The target is the phage gp6-like head-tail connector protein from Sphingomonadaceae.

Target sequence: MSGASETRALEPGAPALTLDEARDWLRITTPHDDAVIAALVRAASDMCEAFIGQYLVERVCRSVVAADGRWQRLGAAPVRSITAAEAIARDGTASALTDDAFERDIAADGEGWVRFAGGAAVRLSVDYRAGLAVEASGLPEALRQGLLRFVAHLYGTRDGGESAPPAAVIALWRPWRRMRL

Starting minibinder: DDDEEEEELKEEFLEEFQEALDEFKAEIKELEKNDDADDDEDFIKALEKLLKKARKLWKEFEKEREEIENK

Structure prediction before any mutation:
């Protein structure tokens, strides 16, 4: 039976644009629509991450993988650091592992790898950080431009500004799209 | 009053938009199960569908907001 790895962000990560940046792009000077604009920024960030297969701003992630002595890939990318692991027994009992108790590697392409076997463990729970930049301002400008265009397309178009920006947005994001293997 | 009504419209828009985003994420997850190397076009179609739906929701919200302001 193949074990399914499970991966989740433990926090949503900081937005890839600040509210001020979004407002400035939209030429808005009041807070009246702040909640809507913030939601659009979050959605744009989520869509970008889904398309490129990588998190934008670094956040803490957790992956649960097999504890079978084979190298197991962490599900989020790009991995910046692998911070902790717990061995999980069949009955669900979790035991923290010291750094010397499991093997880890971060490949040049940002893939994170771990391996462990020992005792009654059947799974390994791994905490790590993944994302392209520590903060929004460190993100590649093309990614940020796609986010801004997405927000502007949805928020401000009333008359005739109905261009089809998905292709333009995707073209801006495509260089960062990971090939699935 | 107008402020309360507009706030309810904002909440309705946000809820429907989140539902559309969740559908997109579910579609992407399903596409990832199909380990086909040439799947970029299916992702792009899913993204275009989401953007079209989101834009329709936004236009409906704006129309309803304008109706409130014109009372």
């Amino acid at each position: 039976m193949s074990g399914a790895s499970e991966t989740r962000a433990l926090e949503p990560g900081a937005p890839a644009l600040t509210l001020d940046e979004a407002r400035d792009w939209l030429r808005i000077t009041t807070p009246h629509d702040d909640a809507v604009i913030a939601a659009l920024v979050r959605a744009a960030s989520d869509m970008c991450e889904a398309f490129i297969g990588q998190y934008l701003v670094e956040r803490v992630c957790r992956s649960v993988v097999a504890a079978d002595g084979r190298w197991q890939r962490l599900g989020a990318a790009p991995v910046r650091s692998i911070t902790a692991a717990e061995a999980i027994a069949r009955d669900g009992t979790a035991s923290a592992l010291t750094d010397d108790a499991f093997e880890r590697d971060i490949a040049a392409d940002g893939e994170g790898w771990v391996r462990f076997a020992g005792g009654a463990a059947v799974r390994l729970s791994v905490d790590y950080r993944a994302g392209l930049a520590v903060e929004a301002s460190g993100l590649p400008e093309a990614l940020r431009q796609g986010l801004l265009r997405f927000v502007a397309h949805l928020y401000g178009t009333r008359d005739g500004g109905e261009s089809a920006p998905p292709a333009a947005v995707i073209a801006l994001w495509r260089p960062w799209r990971r090939m699935r293997l | 009053d107008d402020d309360e009504e507009e706030e309810e419209l904002k909440e309705e828009f946000l809820e429907e938009f989140q539902e559309a985003l969740d559908e997109f994420k579910a579609e992407i997850k399903e596409l990832e199960k199909n380990d086909d190397a040439d799947d970029d076009e299916d992702f792009i179609k899913a993204l275009e569908k989401l953007l079209k739906k989101a834009r329709k929701l936004w236009k409906e919200f704006e129309k309803e907001r304008e109706e409130i302001e014109n009372k």

All structures and binding effects described here are computed predictions, and none was measured in a laboratory.

Trial 1 makes the replacement K25H in the binder's first helix and ranks about level with the starting design, which remains the parent. K25 forms a salt bridge with target D46, while histidine touches D46 without that pairing. A new salt bridge between binder D39 and target R177 may offset the loss, or the original pair may simply matter little.

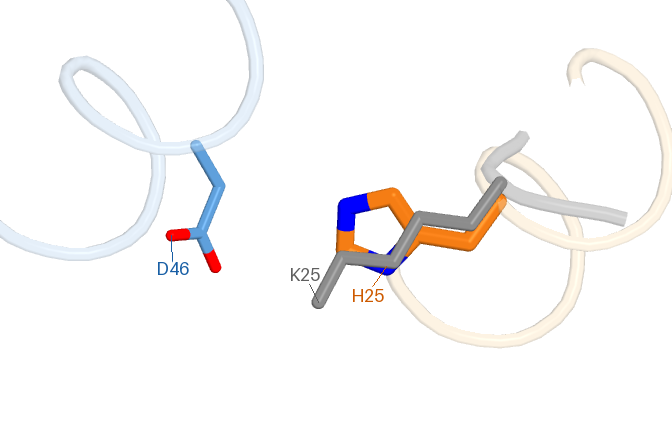
K25H beside target D46, with the old side chain in gray, the new one in orange and the target in blue. Dashes in these pictures mark polar contacts in a single prediction; the description keeps to bonds found in a majority of the models.

In trial 2, F43I in the second helix is predicted to strengthen binding, and the variant becomes the parent. Phenylalanine lies against target A50 and F51. Isoleucine keeps only F51, but binder I28 now reaches target A50 and binder F17 reaches target A39. The smaller hydrophobic side chain may let the first helix settle more closely onto the target.

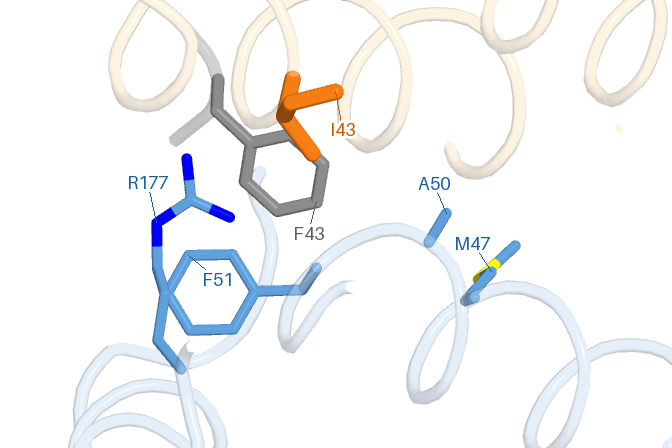
F43I with target M47, A50, F51 and R177.

Trial 3, E6K near the start of the first helix, ranks lower and is dropped. E6 hydrogen-bonds to target H32, whereas lysine finds no lasting partner. Binder K10 and W58 also lose their hydrogen bonds to the target backbone at H32 and Y155. A positive charge might seem suited to the nearby target D33, but the lost hydrogen bonds appear to count for more.

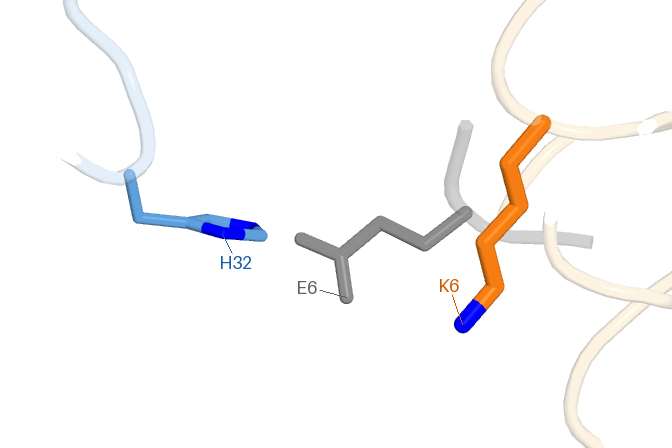
E6K beside target H32.

Trial 4 puts K29L into the first helix, with essentially no change in rank, so the parent stays. Neither side chain holds a contact with the target. Binder E48 picks up target A164 elsewhere, to no evident benefit.

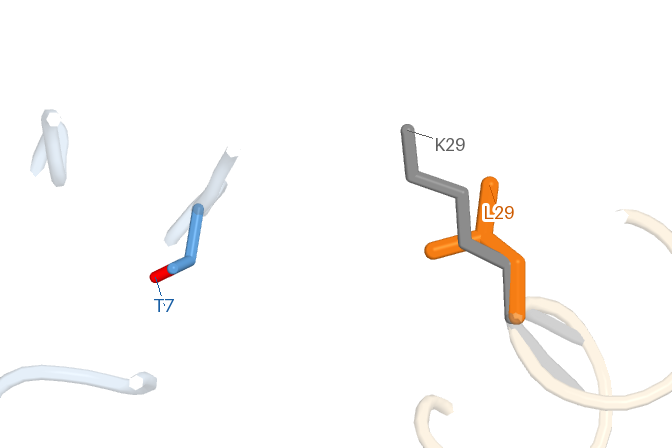
K29L with target T7.

The second-helix replacement I44M, in trial 5, is predicted to stabilize the complex and is carried forward. In the parent, I44 touches only target F51, while methionine reaches F51, P165 and I170. Its longer, flexible chain probably fills this hydrophobic patch better, even though binder D40 no longer rests against target R177.

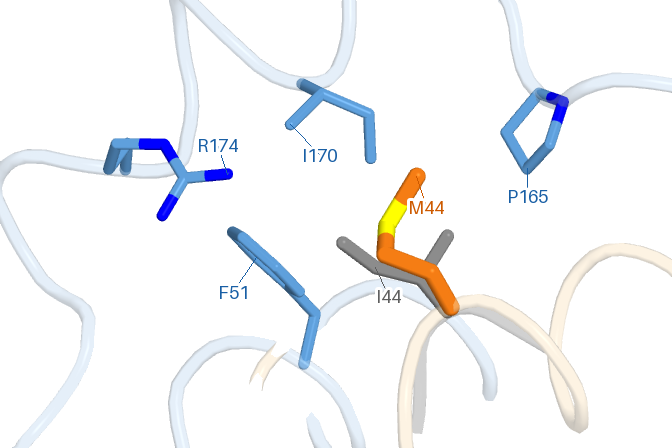
I44M among target F51, P165, I170 and R174.

Trial 6, A37L in the loop between the binder's helices, ranks alongside the parent and is not kept. Either residue hydrogen-bonds to target R177 through its own backbone, so the larger side chain adds no direct contact. Binder K10 gains a contact with target H32 without a clear effect.

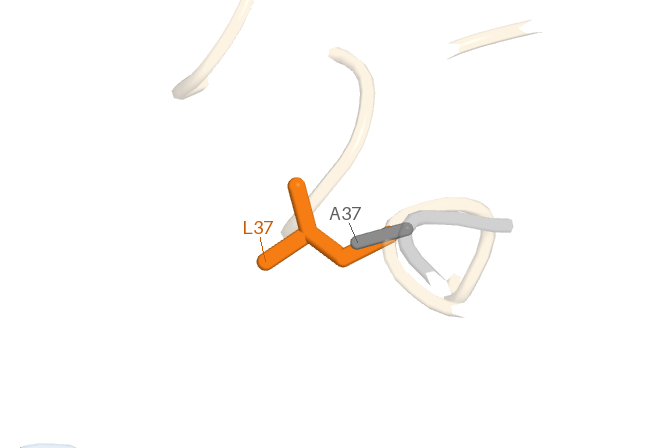
A37L, with no target residue near enough to be drawn.

Trial 7 combines D38Y in the loop with E48F in the second helix, and the pair is predicted to weaken binding. Y38 retains the backbone hydrogen bond to target R177 and the contact with R180, and also leans on R177. At binder position 48, contact shifts from target S163 and A164 to A164 and P165, while binder R55 loses a hydrogen bond to target H153. The cost cannot be assigned to either aromatic ring alone, and both are discarded.

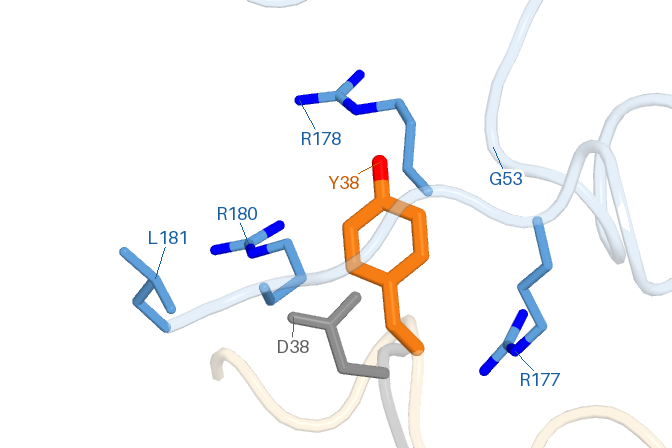
D38Y with target G53, R177, R178, R180 and L181.

With D40H, early in the second helix, trial 8 ranks far lower and is rejected. D40 forms salt bridges with target R174 and R177. Histidine trades them for a contact with target F51, and binder F61 comes away from target V36. A mostly neutral ring seems a poor substitute for a carboxylate beside these arginines.

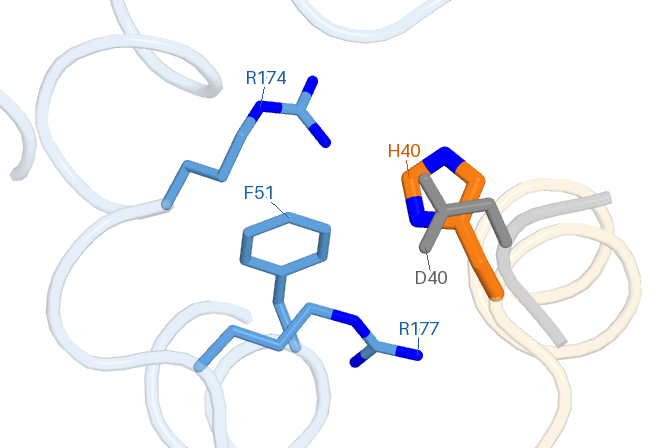
D40H with target F51, R174 and R177.

Trial 9 tries E48I alone, which is predicted to destabilize the complex, so glutamate stays. E48 lies along target S163 and A164, but isoleucine makes no persistent contact, and a new one between binder L21 and target D46 does not compensate. Both variants with a hydrophobic residue at position 48 rank lower, suggesting a preference for a flexible polar side chain, although only this one isolates the position.

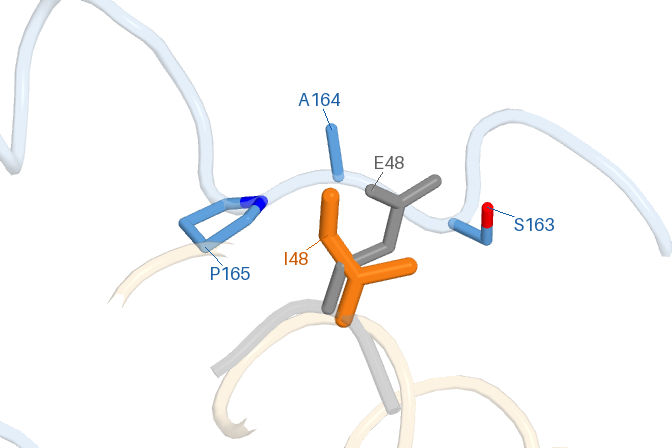
E48I beside target S163, A164 and P165.

In trial 10, E6L and I43F together are predicted to weaken binding greatly, and neither is retained. Leucine cannot make the hydrogen bond from E6 to target H32. The restored phenylalanine regains target A50 as binder I28 loses it, and binder L47 and F61 lose target F51 and V36, respectively. Trials 2 and 3 suggest that both replacements contribute, but their shares are unknown.

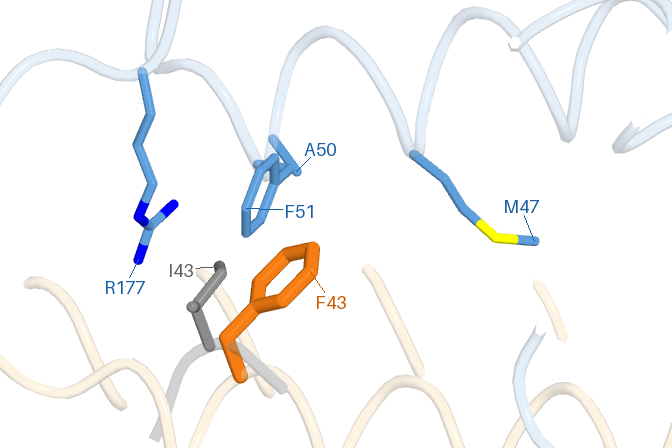
I43F with target M47, A50, F51 and R177.

Trial 11 pairs D36L in the loop with A54H in the second helix and ranks higher, so both enter the parent. Binder position 36 has no stable target contact before or after. A54 only grazes target L154, whereas histidine sits against it and hydrogen-bonds to its backbone. Elsewhere, binder K10 gains target H32, binder F13 and F61 lose target V36, and binder F17 loses target A39. Histidine's reach and polar ring offer the more visible explanation, but neither replacement is tested alone.

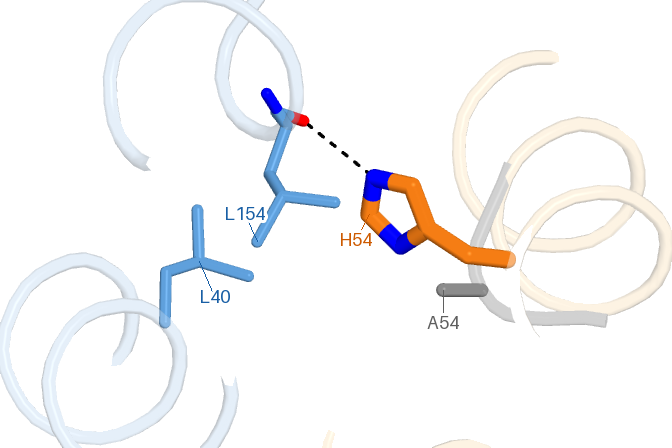
A54H with target L40 and L154.

Predicted binding is about unchanged by E62R, late in the second helix, in trial 12, and the parent stands. Glutamate just brushes target Y155, while arginine hydrogen-bonds to the backbone of target T157. Binder R55 and K59 gain contacts with target T157 and D159. Against that, binder K10 loses its salt bridge to target D33 and binder W58 loses target L40, so the changes may cancel.

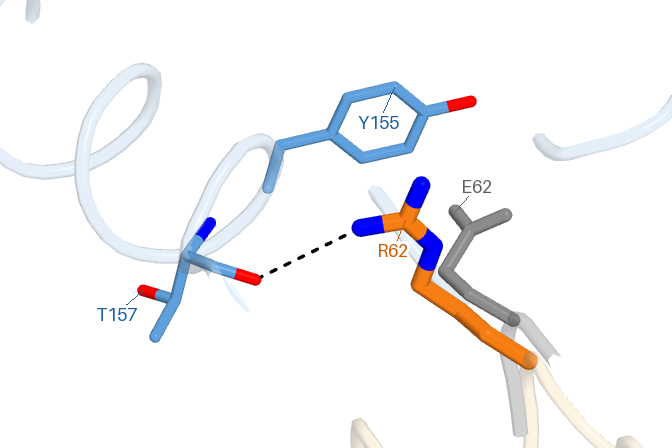
E62R beside target Y155 and T157.

Trial 13, D40E, ranks about the same as the parent and is not adopted. Glutamate preserves the salt bridges to target R174 and R177 and adds contact with F51 and R177, while binder R55 stops lying against target G161. Set beside D40H, this suggests that negative charge matters here much more than side-chain length.

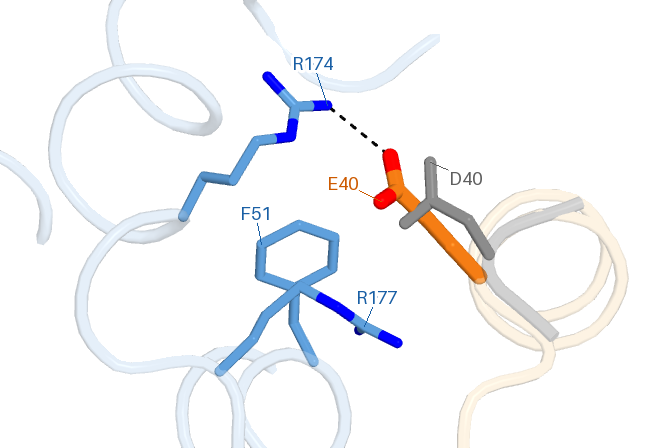
D40E with target F51, R174 and R177.

Trial 14 reverses a second-helix charge with R55D and leaves the predicted stability much as it is, so arginine remains. R55 touches target G161 and hydrogen-bonds to its backbone. Aspartate instead forms a salt bridge with target R158, and binder K10 gains a hydrogen bond to target H32. The target stretch facing position 55 apparently offers a partner for either charge.

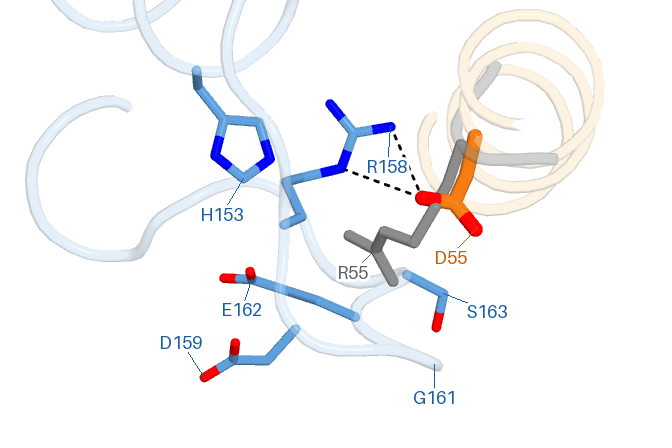
R55D with target H153, R158, D159, G161, E162 and S163.

In trial 15, R65Y near the end of the second helix ranks far lower and is set aside. R65 forms a salt bridge with target D33, which neutral tyrosine cannot reproduce. The variant cannot be placed reliably on the target, so its contacts are unknown and the lost charge pair is only a plausible cause.

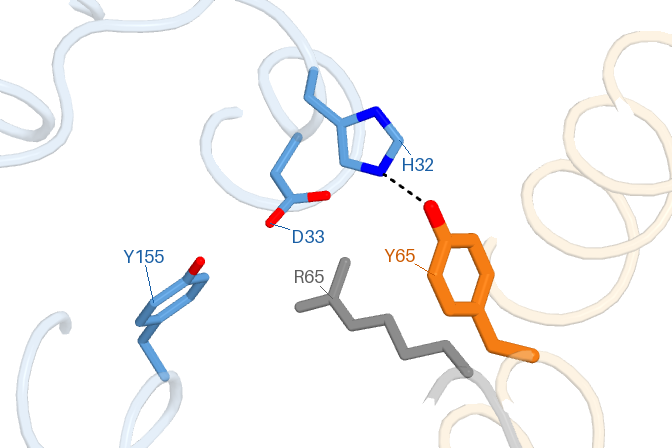
R65Y with target H32, D33 and Y155.

The best design is the one from trial 11, carrying D36L, F43I, I44M and A54H. It ranks far higher than the starting design, and its interface is predicted with confidence.

Final minibinder: DDDEEEEELKEEFLEEFQEALDEFKAEIKELEKNDLADDDEDIMKALEKLLKKHRKLWKEFEKEREEIENK

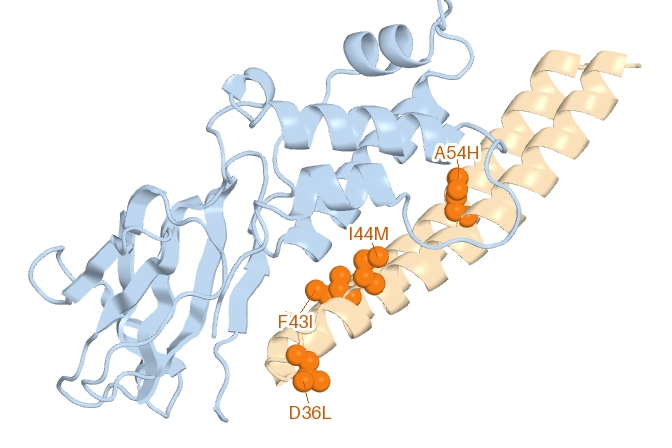
The final complex, with the target in pale blue, the binder in pale orange and the side chains that differ from the start as orange spheres.

The predictions favor a hydrophobic binder face with polar anchors at both ends. Binder F24, I28, I43, M44, L47, L50 and L51 cover the target surface formed by M47, A50, F51, F150, P165 and I170. Here isoleucine is preferred to the bulkier phenylalanine at position 43, and long, flexible methionine to isoleucine at 44. Binder F17, L21 and W58, never varied, extend that face over target V36, L40, A43 and Y155. Histidine at binder position 54 appears to suit target L154, though its evidence is shared with D36L.

For the anchors, the predictions favor an acid of either length at binder position 40, facing target R174 and R177. At the other end they favor binder R65 opposite target D33, and binder E6 as a hydrogen-bond partner for target H32. They argue against removing those pairings or making binder E48 hydrophobic. Binder positions 25, 29, 37, 55 and 62 tolerate the replacements tried, but gain no clear predicted benefit from them.